The binder covers a largely helical surface on a tail assembly chaperone from Emilbogenvirinae, where exposed hydrophobic side chains lie among glutamines and acidic residues, with a loop running along one edge. It is a 94-residue minibinder that meets this surface mainly through helices 1, 3 and 4. All structures and outcomes here come from a prediction model, with no binding measured.

Target sequence: MGTSFESLVSRAQKRNKGKNRKPFVLEIQDDDPITIAYPDAVKSMEYEAATTVREQIRILAGADYPRLMDLFRGEDISVVQILLTEMWDQWNDDSHDVPGGKEV

Starting binder, the initial working design: SKEDIKNLKELIDFIKKNTNKFYIEGPTPEEVEKAFEEIKKLASKLSPKVKKYLKKLMEKVDEMIAAGSGPVTIANVQVKILLVSEKILEALLN

The predicted pose of the binder on its target:
């Protein structure tokens, strides 16, 4: 009795049950939203190998990368930091207690 | 406490300057590890009440360094420590 690829996929899905791995949606006033898919295994490995945040964003955003860079133009670097943090908070289901127990 | 507010501001200032640099120029593994050692030192000055809110994130960075995670990804968790620290400071001031 061997291991099938489909069995591995099924077992991985069970381990990740409950995590919000739906695409991350960045709403933009008066424009189409940018939708960023949770990276598949290959993109995840590329993401971890990236040597700059700019490259990490390019890997995640794909075709929307130029549009994201245009949005960041003129903004403080903290905008990039917050976006990247919120994407991974969603995908990893990273809740954190703070005084007051409220989310941003 | 006033001492927690002072120490938390120092922690926030350090992380903010360091991660801003890392986001502009990619960090090396040595740079993120050195930054994290300083983060641990600054966080050690916080009271147990405040430290508890950072404990899981601090442990996560330790685990990632031990696992050989990419330095940019480690820097991203340091940014999470910054954002949580800022929320803690807001709560202490209000």
């Amino acid at each position: 009795m061997g291991t099938s690829f489909e069995s591995l996929v099924s077992r991985a899905q069970k381990r990740n049950k409950g995590k919000n791995r739906k695409p991350f949606v960045l709403e933009i006033q008066d424009d189409d939203p940018i939708t960023i898919a949770y990276p598949d295994a290959v993109k995840s490995m590329e993401y971890e190998a990236a040597t700059t945040v700019r490259e990490q964003i390019r890997i995640l955003a794909g075709a929307d990368y130029p549009r994201l860079m245009d949005l960041f133009r003129g903004e403080d670097i903290s905008v990039v930091q917050i976006l990247l943090t919120e994407m991974w908070d969603q995908w990893n289901d990273d809740s954190h207690d703070v005084p007051g127990g409220k989310e941003v | 406490s006033k001492e927690d507010i002072k120490n938390l501001k120092e922690l926030i200032d350090f992380i903010k300057k360091n991660t801003n640099k890392f986001y502009i120029e990619g960090p090396t593994p040595e740079e993120v590890e050195k930054a994290f050692e300083e983060i641990k030192k600054l966080a050690s000055k916080l009271s147990p009440k405040v430290k508890k809110y950072l404990k899981k994130l601090m442990e996560k960075v330790d685990e990632m360094i031990a696992a050989g995670s990419g330095p940019v990804t480690i820097a991203n968790v340091q940014v999470k420590i910054l954002l949580v620290s800022e929320k803690i400071l807001e709560a202490l001031l209000n």

Mutations are always in the binder. The first variant combines F22L, Y23N, K60R and T73A. F22 grazes target V53, and Y23 lies against target V53, I77, V80, Q81 and L84. K60 forms a salt bridge with target D94, while T73 hydrogen-bonds to target E48 and Q56. Predicted affinity falls sharply, and the model cannot place the binder reliably. Losing the aromatic ring at 23 and the hydroxyl at 73 is a plausible cause, though the four effects cannot be separated.

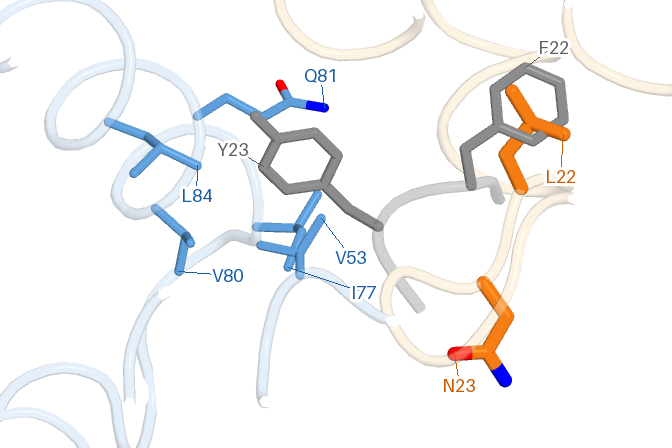
Y23N and F22L overlaid on the earlier pose near target V53, I77, V80, Q81 and L84, with old side chains gray, new ones orange and target residues blue. The close-ups each come from a single predicted structure, whose polar contacts are dashed; only those that persist from model to model count as bonds in the text.

N20R changes a helix 1 asparagine that rests on target I77 and hydrogen-bonds to target Q81. The variant is a far poorer predicted binder, with no dependable pose. A long, positively charged side chain probably fits badly where a short polar one sat.

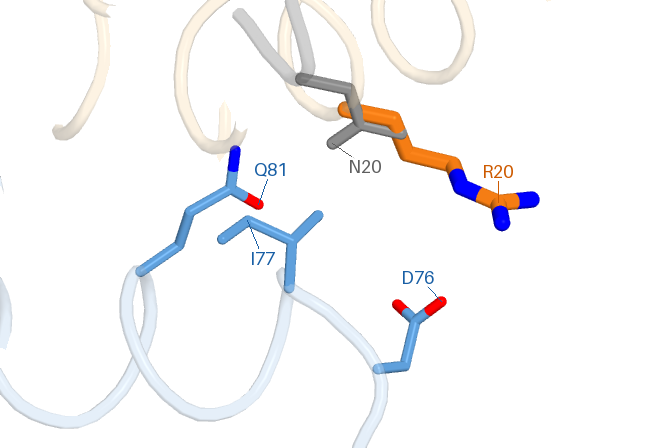
N20R overlaid on the earlier pose, beside target D76, I77 and Q81.

Next, N20D is combined with V72W, N76K and L83Y in helix 4. Besides the N20 contacts, this affects V72 against target T51, T52, V53 and Q56, the hydrogen bonds from N76 to target Y47 and Q56, and L83 against target T85. Computed binding goes down steeply and the placement becomes uncertain. Three larger side chains on one helix may crowd the interface.

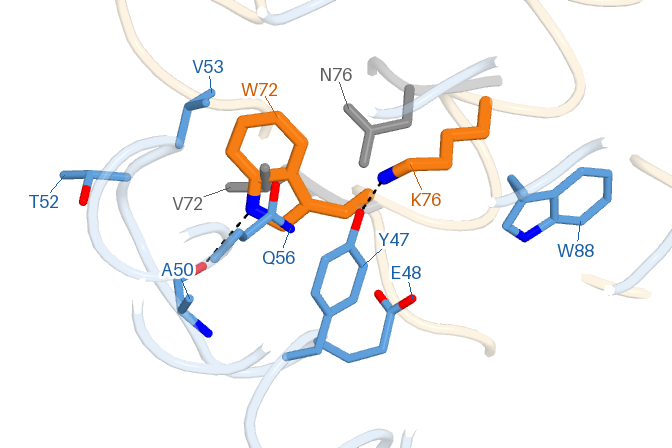
V72W and N76K among target Y47, E48, A50, T52, V53, Q56 and W88.

Y23F removes the hydroxyl from the ring lying on the target patch around V53 and I77. Predicted affinity is essentially unchanged, and Y23 stays. Phenylalanine touches the same residues, suggesting that the ring does the work.

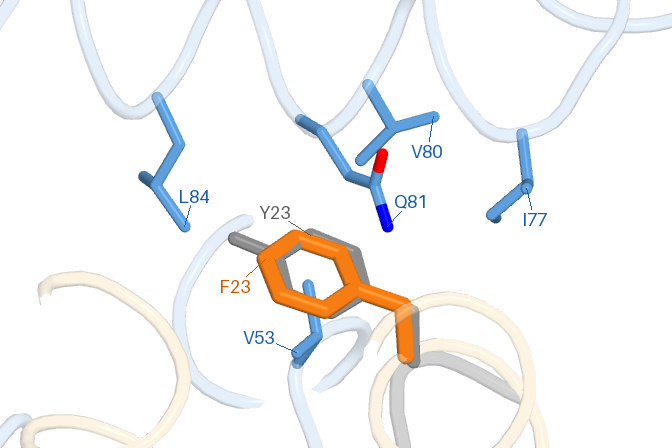
Y23F with target V53, I77, V80, Q81 and L84.

V72L lengthens the side chain set against target T51, T52, V53 and Q56. This is a poorer predicted binder. Leucine keeps those neighbors and binder I24 reaches target I77, but binder T73 and N76 both lose their hydrogen bonds to target Q56. The extra bulk seems to disturb the polar contacts next to it.

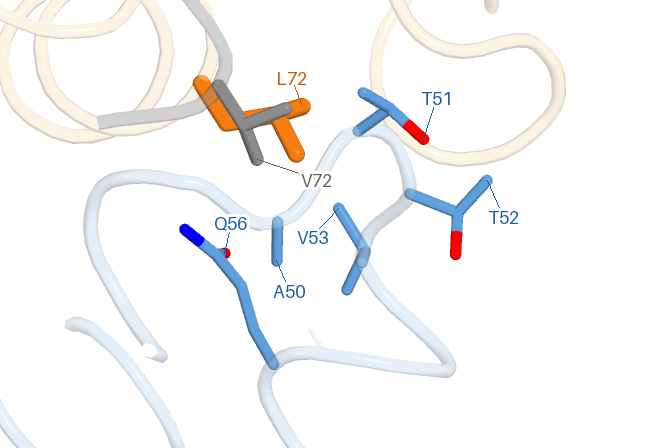
V72L beside target A50, T51, T52, V53 and Q56.

K80L replaces a helix 4 lysine that forms a salt bridge with target D89 and both touches and hydrogen-bonds to target H96. Computed binding goes down. Leucine lies against target T85 and H96, and binder V84 also reaches that histidine, but binder L57 loses it and the G70 backbone loses its bond to target E48. Hydrophobic contact apparently cannot replace a positive charge in this acidic area.

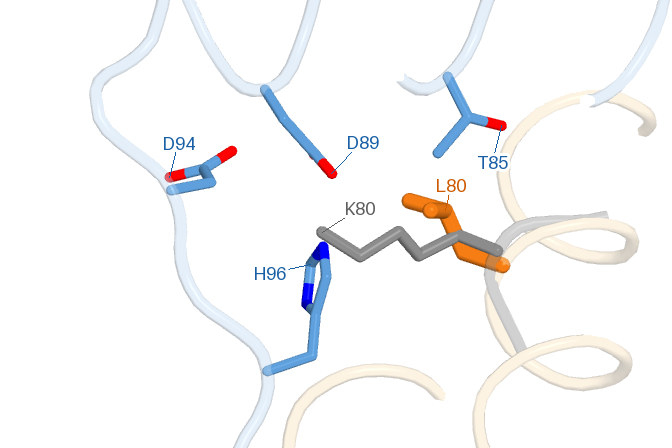
K80L with target T85, D89, D94 and H96.

F22Y, Y53R, V79L and L83F come together. In the working design, F22 brushes target V53, Y53 in helix 3 covers target D97, V98 and P99, V79 meets target Q81, and L83 meets target T85. Predicted affinity falls a long way, leaving no trustworthy pose. Added bulk on helix 4 or the loss of the ring over the target loop could each be responsible.

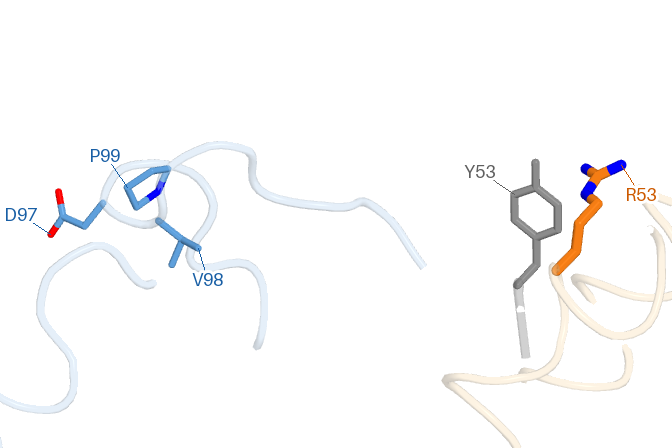
Y53R near target D97, V98 and P99.

L83M alters the leucine on target T85 by itself. Computed binding holds about level, so L83 remains. Methionine touches target Q81 and I82 as well as T85, so a flexible hydrophobic chain seems to fit, though its wider reach brings no clear benefit.

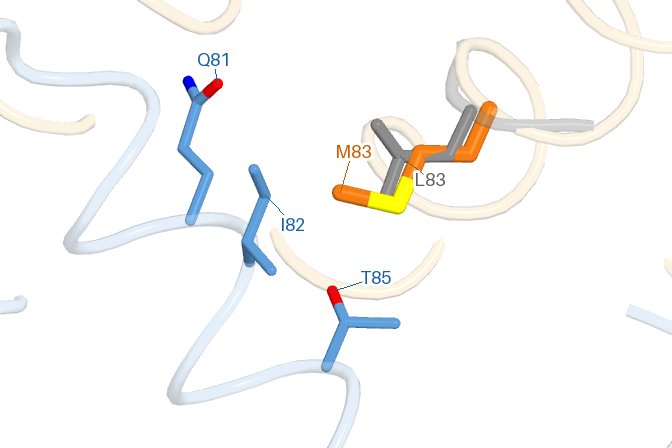
L83M against target Q81, I82 and T85.

N20D is now tested alone, at the asparagine touching target I77 and Q81. Predicted affinity rises, and this becomes the working design. Aspartate keeps the contact with target I77 and the hydrogen bond to Q81, while binder I24 also settles on I77. Unlike arginine, it preserves the size of asparagine, and its carboxylate may accept the glutamine's hydrogen bond more strongly.

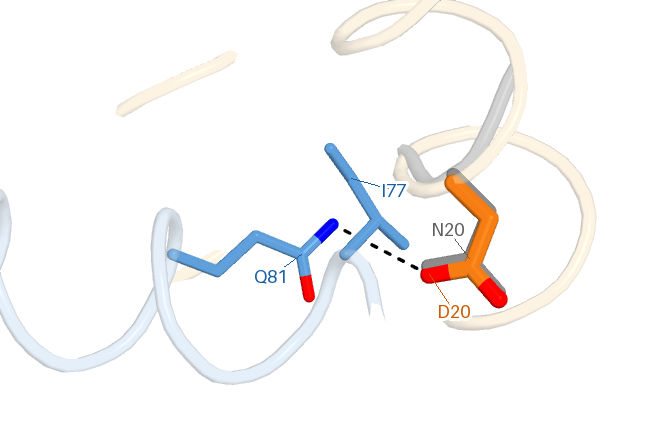
N20D beside target I77 and Q81.

The next variant carries T19I, Y23F, N76L and I88V. T19 makes a backbone hydrogen bond with target Q81, Y23 covers the hydrophobic patch, N76 bonds to target Y47 and Q56, and I88 rests on target P99. Computed binding goes down heavily. I19 only skims target Q81, F23 no longer reaches target V80 or L84, and V88 stays on target P99. L76 touches target L84 but cannot hydrogen-bond through its side chain. Since Y23F alone was neutral in the starting design, the lost polar contacts are the likelier cause.

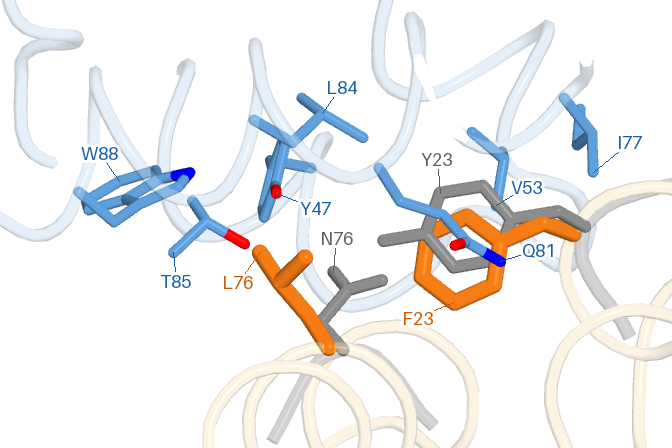
Y23F and N76L with target Y47, V53, I77, Q81, L84, T85 and W88.

T73H replaces the threonine that hydrogen-bonds to target E48 and Q56. Predicted affinity barely moves, and the mutation is not kept. Histidine lies against target Y47 and E48 and bonds to Q56 and the E48 backbone, while binder N76 loses its bond to target Y47. The gains and losses may cancel.

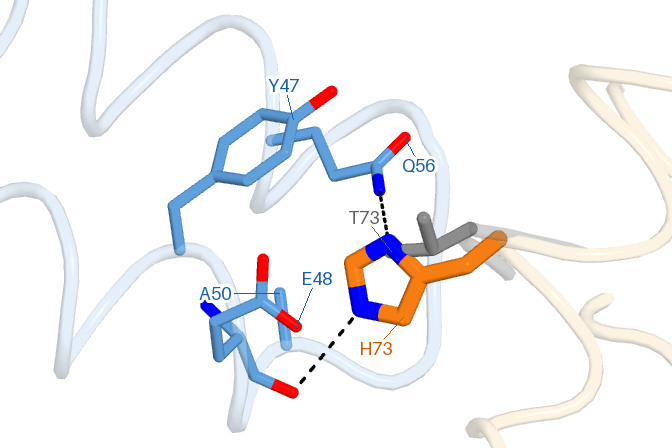
T73H among target Y47, E48, A50 and Q56.

D20L, Y23A, V79R and L83T change a cluster around target Q81. D20 hydrogen-bonds to it, Y23 and V79 press against it, and L83 sits on nearby target T85. The result is a much poorer predicted binder that the model cannot dock with confidence. Removing both a hydrogen-bond acceptor and much of the hydrophobic cover probably undermines this site, but no single mutation can be blamed.

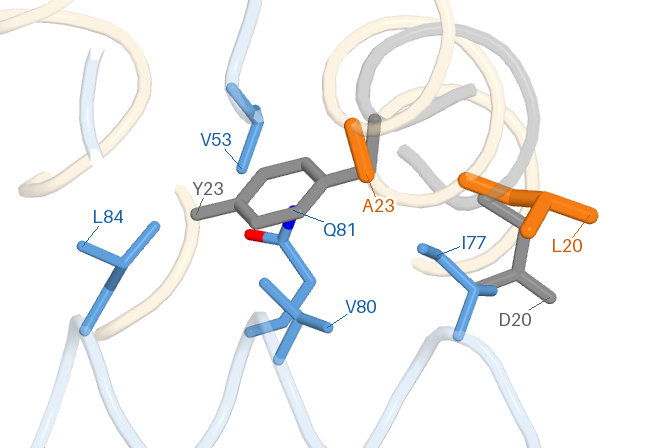
Y23A and D20L near target V53, I77, V80, Q81 and L84.

T73N returns to the threonine bonded to target E48 and Q56. Computed binding goes up, and N73 joins D20 in the working design. Asparagine keeps both hydrogen bonds and adds one to the target E48 backbone. Its compact amide engages both the side chain and the backbone of that glutamate, which may explain its advantage over threonine and histidine.

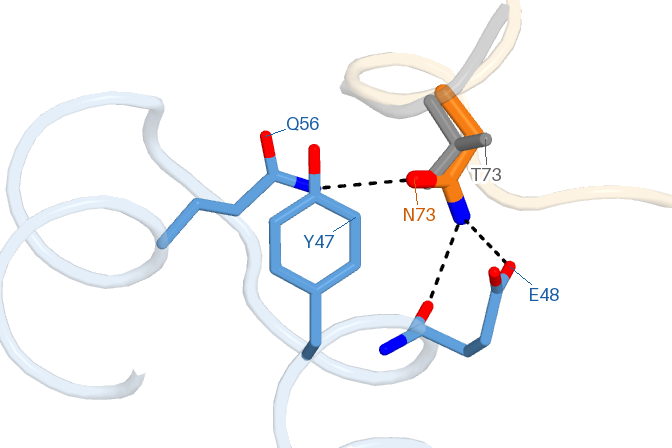
T73N with target Y47, E48 and Q56.

N76H changes an asparagine that, in the current working design, hydrogen-bonds only to target Q56. Predicted affinity stays about the same, so N76 is retained. Histidine bonds to target Y47 as well as Q56, but the extra bond brings no evident gain here.

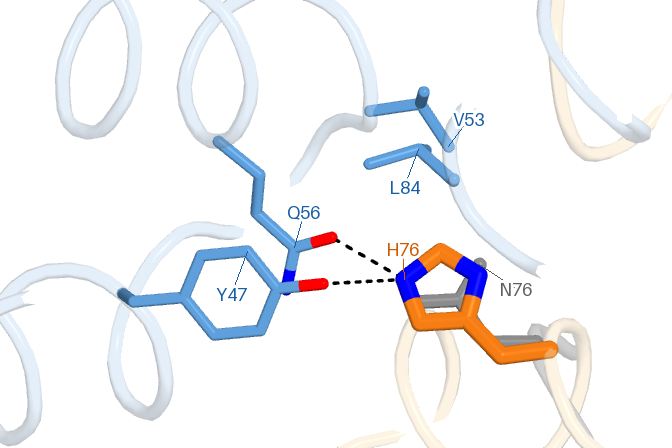
N76H with target Y47, V53, Q56 and L84.

N76H is then combined with A35V in helix 2, M58Q in helix 3 and L82R in helix 4. N76 bonds to target Q56, while the other three have no consistent contact with the target. This variant is a better predicted binder, and all four mutations enter the working design. H76 again bonds to target Y47 and Q56, R82 hydrogen-bonds to target Q81, and V35 and Q58 still make no steady contact. Binder K80 gains target T85, although T19 loses its bond to target Q81 and Y23 loses target V80 and L84. The arginine's new bond is a plausible contributor, but it is not tested alone.

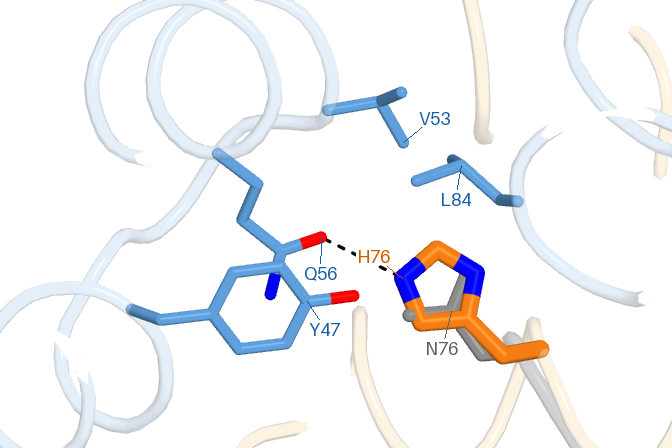
N76H, one of this variant's four mutations, near target Y47, V53, Q56 and L84.

K16D, Y53W, H76V and K87L follow. K16 in helix 1 forms a salt bridge with target D76 and a hydrogen bond with target S78. Y53 covers target V98 and P99, H76 bonds to target Y47 and Q56, and K87 lightly touches target V98. Predicted affinity falls drastically, with no reliable pose. An aspartate facing target D76 would be repelled, and valine cannot make the histidine's bonds, so either could contribute.

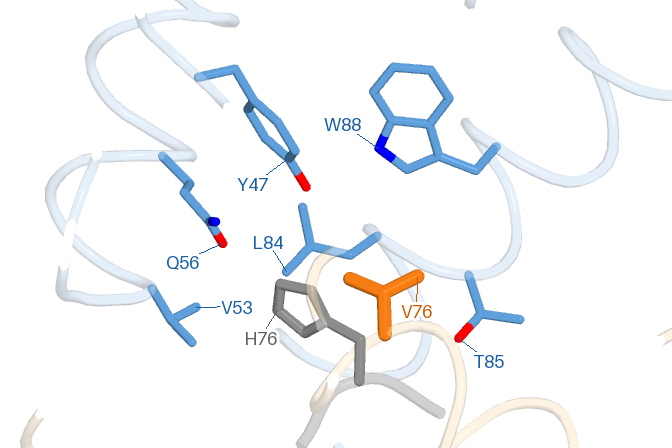
H76V among target Y47, V53, Q56, L84, T85 and W88.

H76N restores the original residue in place of the histidine bonded to target Y47 and Q56. Computed binding goes down, and H76 stays. Asparagine keeps only the bond to target Q56, although binder V72 gains contact with target T52. Histidine therefore helps in this background, probably by reaching Y47, even though it made no clear difference before the three accompanying mutations.

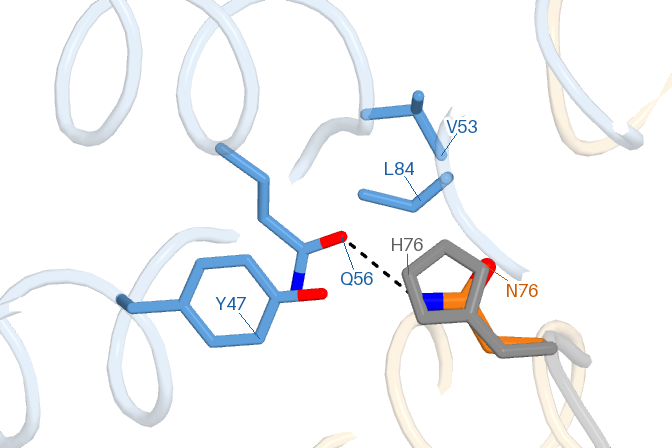
H76N beside target Y47, V53, Q56 and L84.

The best design overall carries N20D, A35V, M58Q, T73N, N76H and L82R. It is a far better predicted binder than the start, and its interface is modelled with confidence.

Final sequence: SKEDIKNLKELIDFIKKNTDKFYIEGPTPEEVEKVFEEIKKLASKLSPKVKKYLKKLQEKVDEMIAAGSGPVNIAHVQVKIRLVSEKILEALLN

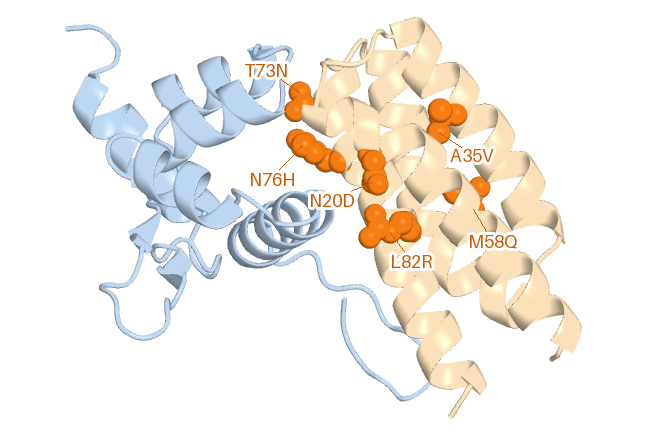
The final complex, with the target pale blue, the binder pale orange and side chains that differ from the start shown as orange spheres.

For this target, the predictions favor hydrophobic cover flanked by well-fitted polar side chains. Binder position 23 suits an aromatic ring over target V53 and I77, position 72 a compact valine, and position 83 leucine or methionine on target T85. Target Q81 is best met by a short acceptor, aspartate, at 20, with R82 as a further partner whose individual value is unproven. Target Y47, E48 and Q56 call for hydrogen bonds, best supplied by asparagine at 73 and, in the final background, histidine at 76. Lysine at 80 suits target D89 and D94. Binder K16 opposite target D76, and Y53, I88 and A91 along target V98 and P99, complete the interface, though none is tested alone.

The predictions argue against arginine at 20, added bulk at 72 and an uncharged hydrophobic residue at 80. With less certainty, because these come only in combinations, they also disfavor removing the ring at 23, placing a hydrophobic residue at 76 and reversing the charge at 16.